# Designing a minibinder for a putative bacterial aldolase

The target, a putative bacterial 4-hydroxy-4-methyl-2-oxoglutarate aldolase: MKKIQESLLNTLRKYDTPTILNSLELLDSKFRTIGFTTEQMICVDTTLPPIVGYARTATISSSSEVDPNIKRERSLTYYEYLSSGTKPCISVIKDVDQKPGFGAFWGEVNSNIHNALGVLGVITNGSVRDLDDLSAGFQVMAGKIGPAHAYVRIEETGIPINIFGMNVQHDDLIHADRHGAVVIPKELVEELPKAIDLMIRKEKIILDACKKQDFDFEILKKAIQDSAQIK

The starting binder, 81 residues long: RELTADEKYLRRMIKVDRKMAKMVRRRIRRRKARKRRAEDDGGDDDEVDALAASIAVDQRNLAKIERQLKAAIRELAAAQS

A model of the two together, with the target as the first chain:
Amino acid sequence: MKKIQESLLNTLRKYDTPTILNSLELLDSKFRTIGFTTEQMICVDTTLPPIVGYARTATISSSSEVDPNIKRERSLTYYEYLSSGTKPCISVIKDVDQKPGFGAFWGEVNSNIHNALGVLGVITNGSVRDLDDLSAGFQVMAGKIGPAHAYVRIEETGIPINIFGMNVQHDDLIHADRHGAVVIPKELVEELPKAIDLMIRKEKIILDACKKQDFDFEILKKAIQDSAQIK
Amino acid sequence: RELTADEKYLRRMIKVDRKMAKMVRRRIRRRKARKRRAEDDGGDDDEVDALAASIAVDQRNLAKIERQLKAAIRELAAAQS
């Protein structure tokens, strides 16, 4: 697999997730229906910029007891998994409890561990706690907020998961912000900057029309037609 | 004159980094004050040690944020020249 240049990932971080998804749709219309989250996430700090990184997948559960030695062993396996491999990375965690989020996996300590290991943030259908003391700059996109740790532990690491309606495999390139997340096919990444430029130019035509004092339906109609013709 | 995408992003990053630094400095002050109270009260050594560890993590995170802020400021200045 050809390595994606860091400068290209930095370029993608400059645009929100809706812009990335619109641009993917220009490259291949199948992205109108696959590859993105369809369920709402709680974005803990909406002021943080988008995150872009390689997925590190795992599952958790929390509602039943677990042997402390097994819990510790699985945690170490998971942290080793995070510490190795291509950076930057994003943790993508499916809570497999009957009621996801029964126990919170992310709090002050775990957010600092993840940040120290070079993880940009997490996407989970589970819960988060310690909102005032999470590691500064570490993004958490969670299914809910909850107070309890319970018996939360890692179950499996590195396996394919579906989270918020999005299929994710190990090492998938993820773009995410407060709107949700999308998997960017690695083979399309180099084409994205041109597609993004086109999307922005198409939008600008309509936005500029909206600023006109004499704006009416006929001006809107022409702007929509002009936007459709731009290459 | 409209800002470039790079300039908009860098201005956002600077604002975010400043906010984060301010928040972390406040957190450090709060934890230092609590640690001092625990020490003065003939305190719980475990609580003092935990607070010291938290402060050390906060200080490391603050240093990282400050480096990122300086880099973003330099990059913005370069983009505007």

The target site includes helical residues R13, K14, E108, N112 and N115, and loop residues Y15, D45 to P50 and D132 to G137. The binder faces it with helix 1 and part of helix 2. All structures and effects on binding described here come from computation, and none from experiment.

Every mutation is in the binder, and each mutant is compared with the parent, the best design up to that point.

1. What follows from Y9K, R27T and N61Q? Binder Y9 rests on target R13 and K14, R27 pairs with target D133 and hydrogen-bonds to the backbone of D132 and L134, and N61 hydrogen-bonds to target N112. Predicted affinity decreases sharply. The mutant cannot be placed reliably, so its contacts are unknown. Threonine is probably too short to replace R27, but any of the mutations could be responsible.

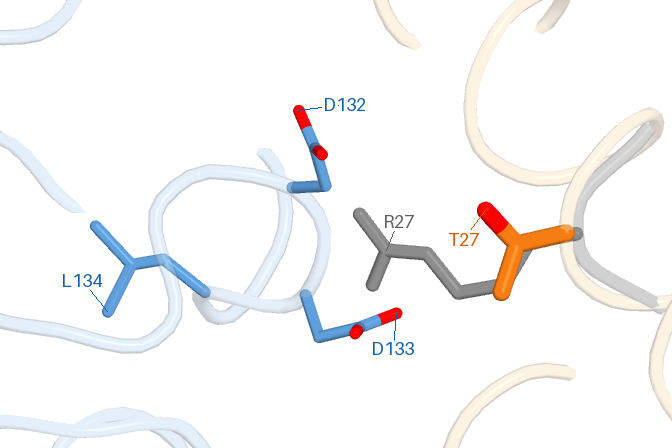
R27T, overlaid on the parent's pose, near target D132, D133 and L134, with the old side chain gray, the new one orange and target residues blue. Only one of the repeated predictions is pictured each time, with dashes for its possible hydrogen bonds; only those that persist from model to model count as bonds in the text.

2. How does Y9K fare alongside M20E and N61S? Binder Y9 contacts target R13 and K14, M20 lies against target G137, and N61 bonds to target N112. This is a much poorer predicted binder, with no dependable pose. Lysine in place of the ring would bring positive charge to two basic target residues, a plausible but unisolated cause.

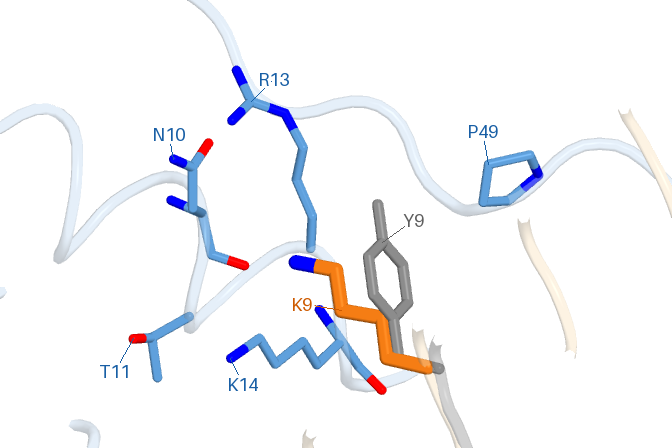
Y9K, overlaid on the parent's pose, near target R13, K14 and P49.

3. What about Y9D, M13V and M23I? The original side chains pack against the target, Y9 on R13 and K14, M13 on P49, and M23 on A136. Predicted affinity falls steeply, and the binding mode is uncertain. Aspartate should complement the target's positive charges, so ring packing may matter more than charge here. The two β-branched replacements could also be at fault, as they suit helices less well than methionine.

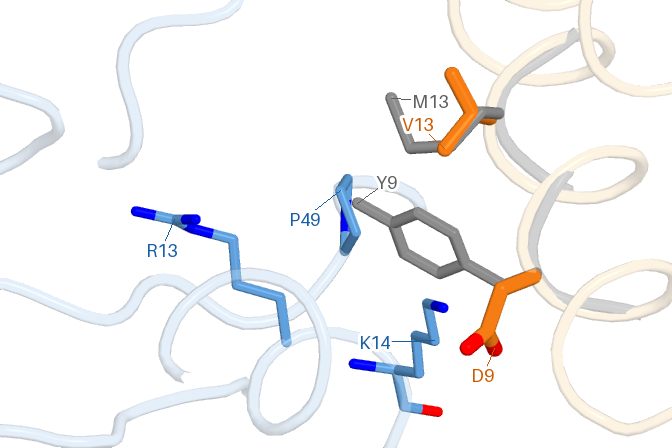
Y9D and M13V, overlaid on the parent's pose, near target R13, K14 and P49.

4. How does helix 2 respond to N61S, K64T and I65L? Binder N61 bonds to target N112, while K64 and I65 only graze target N115 and A136. The mutant is a far poorer predicted binder and has no reliable placement. N61 had the firmest contact of the three, so shortening it is a reasonable suspect.

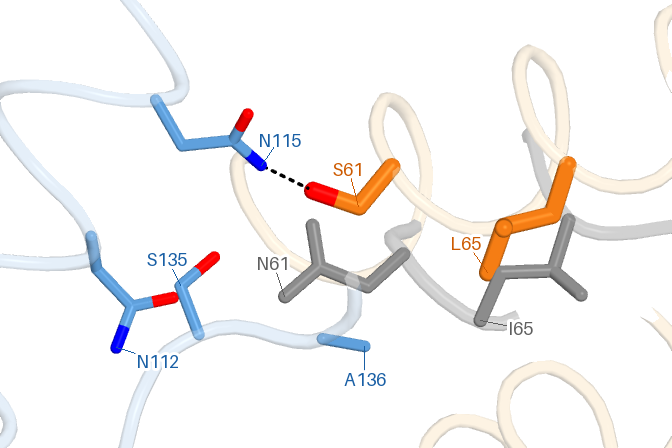
N61S and I65L near target N112, N115, S135 and A136.

5. What do R12L, M13G and R30K do? Binder R12 hydrogen-bonds to the backbone of target L48 and, like M13, packs on target P49, while R30 forms a salt bridge with target D133. Predicted affinity decreases greatly, leaving the pose unresolved. Leucine's side chain cannot hydrogen-bond, and glycine removes packing surface and loosens helices, so the hold on the P49 loop may suffer.

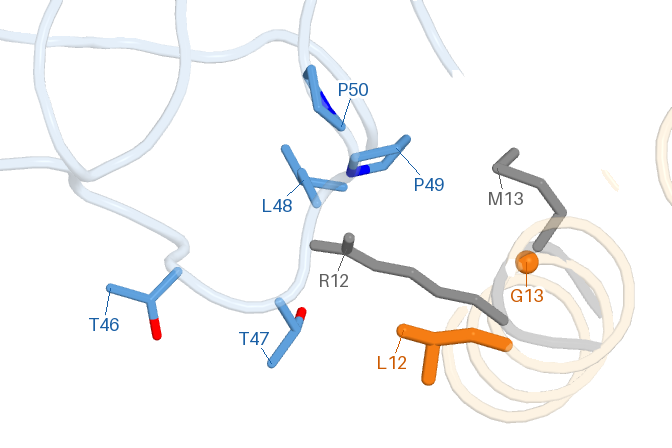
R12L and M13G, overlaid on the parent's pose, beside target T46 to P50.

6. Where do M23K, S54L and V57A lead? Binder M23 sits on target A136, S54 brushes target E108, and V57 packs against target N112. They give a much poorer predicted binder whose position is uncertain. Alanine may be too small to cover N112, though this mutant cannot separate that from the other changes.

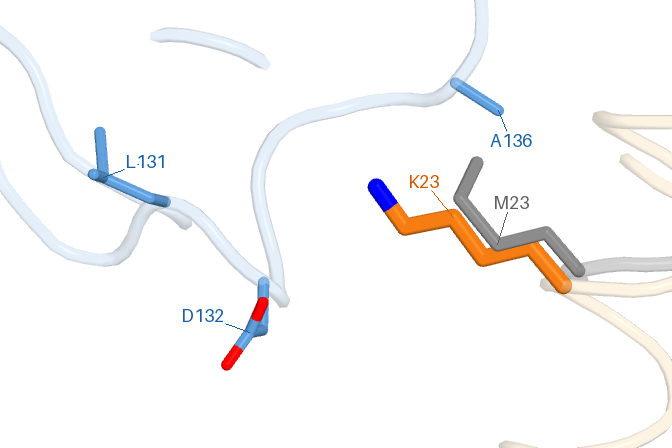
M23K near target L131, D132 and A136.

7. What is the effect of K19V, M20N and K64A? Binder K19 pairs with target D45 and hydrogen-bonds to T47, M20 contacts target G137, and K64 just reaches target N115. There is a large decrease in predicted affinity, and no trustworthy pose emerges. Valine can make neither of lysine's polar contacts, which may contribute.

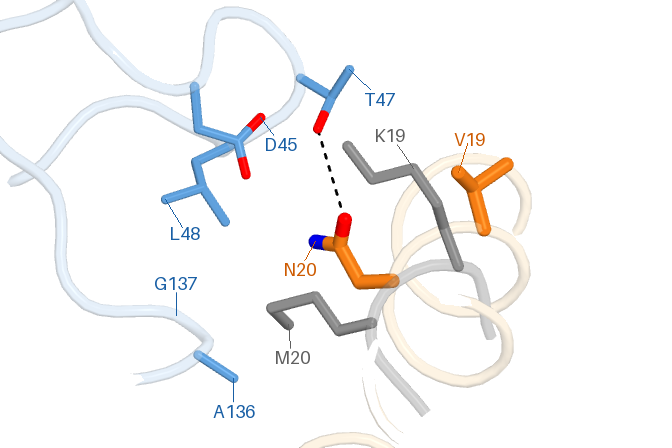
M20N and K19V near target D45, T47, L48, A136 and G137.

8. How do M13K, R31H and N61V compare with the parent? Binder M13 lies on target P49, R31 bridges target E108 and D133, and N61 bonds to target N112. Predicted affinity is far lower, with no well-defined complex. Histidine is shorter than arginine and mostly neutral, and valine lacks asparagine's amide, so several polar links are probably at risk.

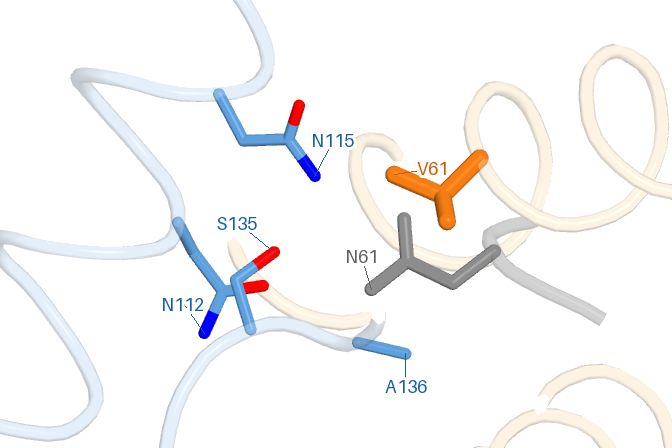
N61V near target N112, N115, S135 and A136.

9. What happens with A5V, K19R and R31K? Binder A5 touches target Y15, K19 engages target D45 and T47, and R31 pairs with target E108 and D133. The mutant is a better predicted binder and becomes the parent. V5 and R19 keep the same partners, while K31 pairs only with E108. Elsewhere, binder V16 now packs on target T47, and S54 hydrogen-bonds to target E108. Valine's extra surface or arginine's broader charged group may help, but neither is tested alone.

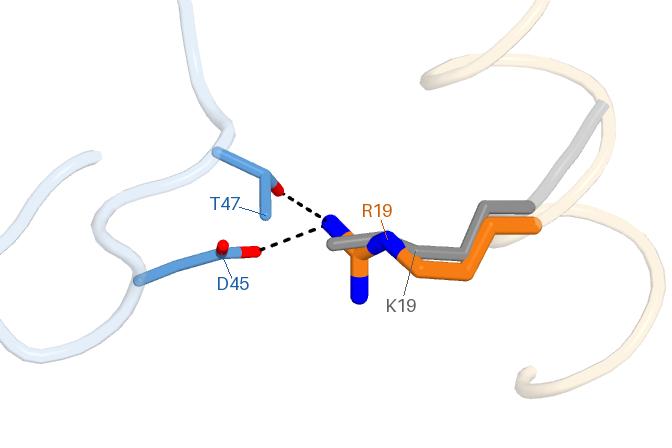
K19R with target D45 and T47.

10. What comes of adding Y9F, A21I and S54L? Binder Y9 packs on target R13 and K14, A21 has no lasting target contact, and S54 bonds to target E108. Predicted affinity increases, and all three mutations are carried forward. F9 also reaches target P49, L54 trades the hydrogen bond for packing on E108, and I21 makes no regular contact. Added nonpolar packing is a plausible reason. S54L also appeared in mutant 6, so its effect evidently depends on, or can be outweighed by, other changes.

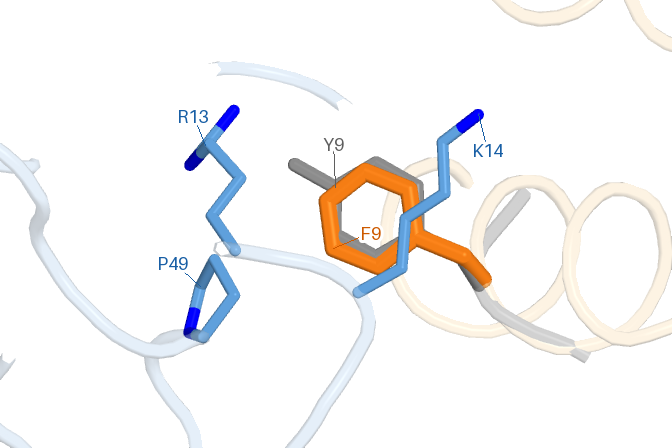
Y9F with target R13, K14 and P49.

11. How does this parent respond to M20L, M23K and Q68N? Binder M20 now packs on target A136 and G137, M23 packs on A136, and Q68 has no persistent partner. Predicted affinity is essentially unchanged, and the parent stays. L20 only skims the target, K23 grazes target D132, and N68 finds no partner. Binder K31 loses a salt bridge to target D133 that it makes in the parent. The methionine contacts seem dispensable in this setting.

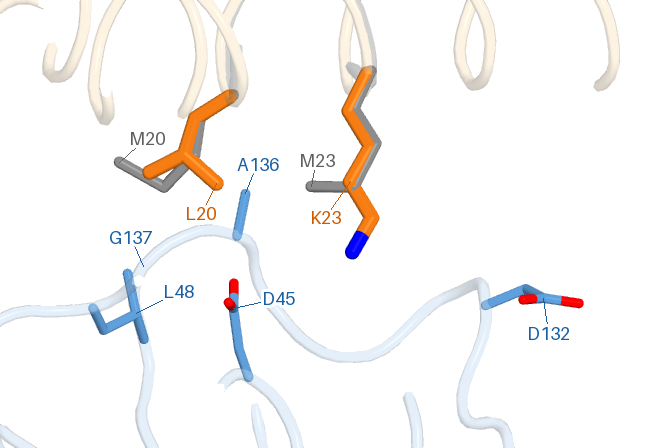
M20L and M23K near target D45, L48, D132, A136 and G137.

12. What results from F9Y, R19I and I65V? Binder F9 covers target R13, K14 and P49, R19 engages target D45 and T47, and I65 lightly touches target A136. The result is a poorer predicted binder. Y9 misses P49, I19 and V65 make no stable contact, and binder M23 comes off target A136. Losing R19's polar contacts probably contributes, in keeping with mutant 7.

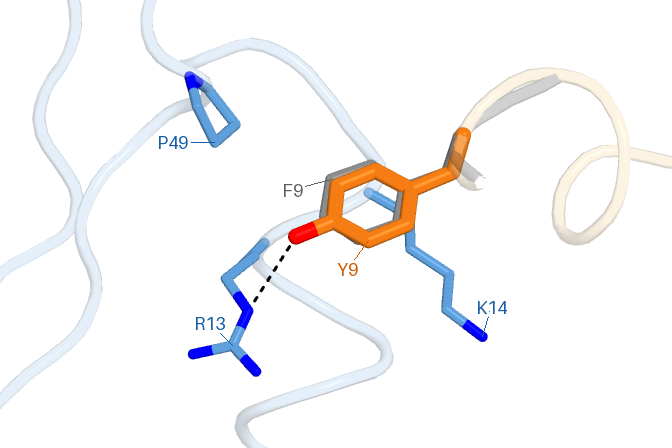
F9Y with target R13, K14 and P49.

13. What do V5N, R30F and R60A bring? Binder V5 rests on target Y15, R30 pairs with target D133, and R60 has no regular contact. Predicted affinity decreases. N5 still packs on Y15, but F30 and A60 have no lasting partner. Binder R27 and K31 also lose their salt bridges to target D133, so the loss of charge pairing around that aspartate is a likely cause.

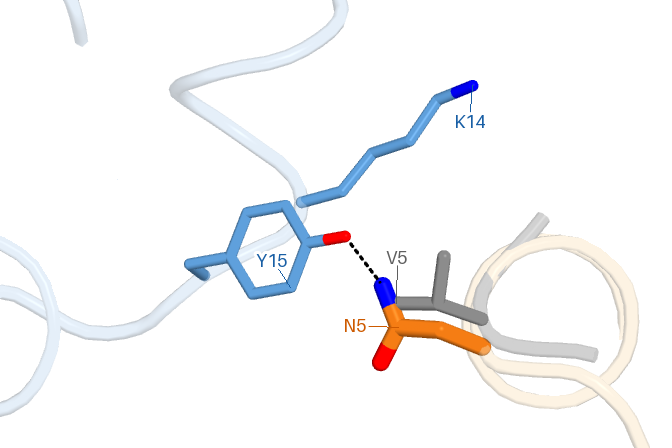
V5N near target K14 and Y15.

14. How do M13L, M20L and R27Q play out? Binder M13 packs on target P49, M20 packs on target A136 and G137, and R27 holds target D133 and the backbone on either side. The mutant is about as good a predicted binder as the parent, which is retained. L13 keeps P49, and L20 packs on target L48 and G137. Q27 loses D133 but preserves the backbone hydrogen bonds, which may be the more important part of arginine's role. Binder N61 switches from target N112 to N115 and the A136 backbone.

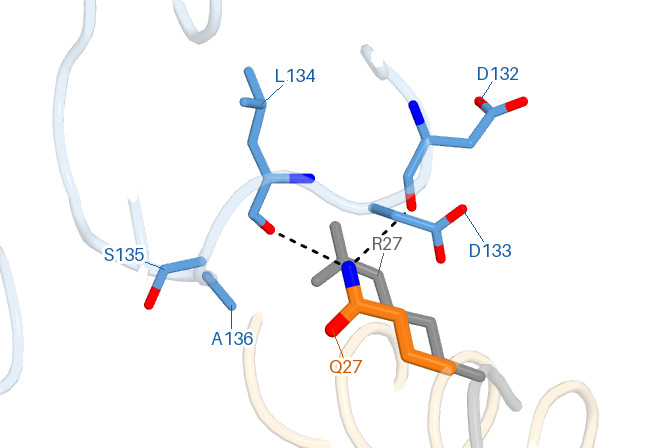
R27Q beside target D132 to A136.

15. What does F9Y do together with M20A and V57I? Binder F9 lies on target R13, K14 and P49, M20 on target A136 and G137, and V57 on target N112. This mutant is a poorer predicted binder. Y9 keeps all three partners and adds a hydrogen bond to R13, I57 still packs on N112, and A20 hardly reaches A136. Lost bulk at position 20 may matter, though the contacts do not settle the cause.

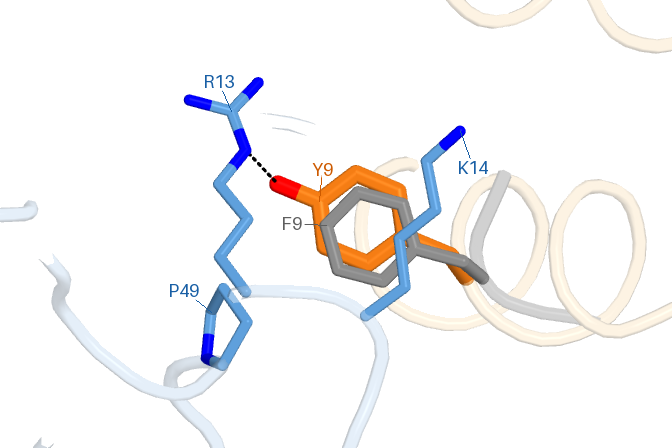
F9Y beside target R13, K14 and P49.

16. What is the outcome of R27M, V57E and R60Q? Binder R27 pairs with target D133 and bonds to the neighboring backbone, V57 packs on target N112, and R60 has no consistent contact. Predicted affinity decreases. M27 only packs on D133, E57 skims target N112 and A116, and Q60 remains unpartnered. Binder N61 exchanges target N112 for the A136 backbone, and binder D58 no longer lies near the like-charged target E108. Unlike glutamine, methionine gives up the backbone bonds at position 27, which may explain the decrease, as may weaker packing at 57.

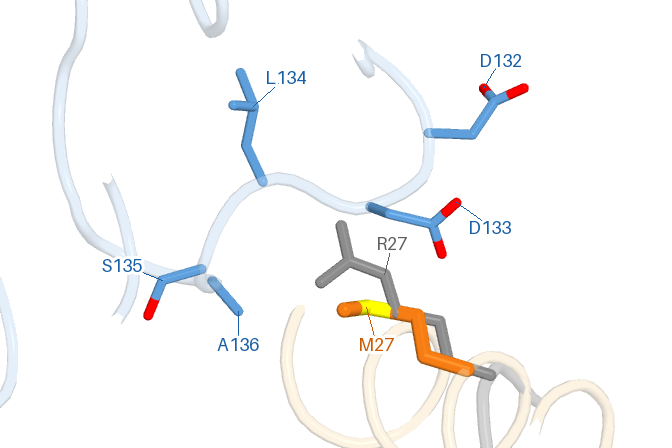
R27M beside target D132 to A136.

The best design overall is mutant 10, which carries A5V, Y9F, K19R, A21I, R31K and S54L. It is a far better predicted binder than the starting design, and its interface is modelled with confidence.

Its sequence: RELTVDEKFLRRMIKVDRRMIKMVRRRIRRKKARKRRAEDDGGDDDEVDALAALIAVDQRNLAKIERQLKAAIRELAAAQS

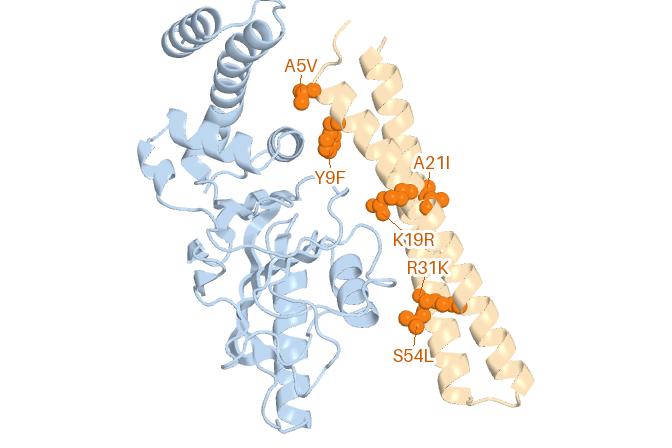
The whole final complex, with the target pale blue, the binder pale orange and side chains that differ from the start as orange spheres.

Because the mutations came in groups, the preferences at single positions are inferences. On helix 1, the predictions favor an aromatic ring at binder position 9, with phenylalanine lying across target R13, K14 and P49. Around it, binder V5 packs on target Y15, D6 pairs with target K14, R12 bonds to the backbone of target T47 and L48, and methionine or leucine at 13 covers target P49. Position 20 accepts either of those two side chains beside target G137.

The target's acidic residues favor long, positive partners: binder R19 for D45, and R30 and K31 for D133, with K31 also reaching E108. Position 27 appears to need a hydrogen-bond donor, arginine or glutamine, that reaches the backbone of target D132 and L134. On helix 2, the favored design packs L54 on target E108 and V57 on target N112, while N61 hydrogen-bonds to target N112 and S135.

The predictions argue against charge at binder position 9, nonpolar side chains at 12, 19, 27 or 30, very small ones at 13, 20 or 57, and replacing N61.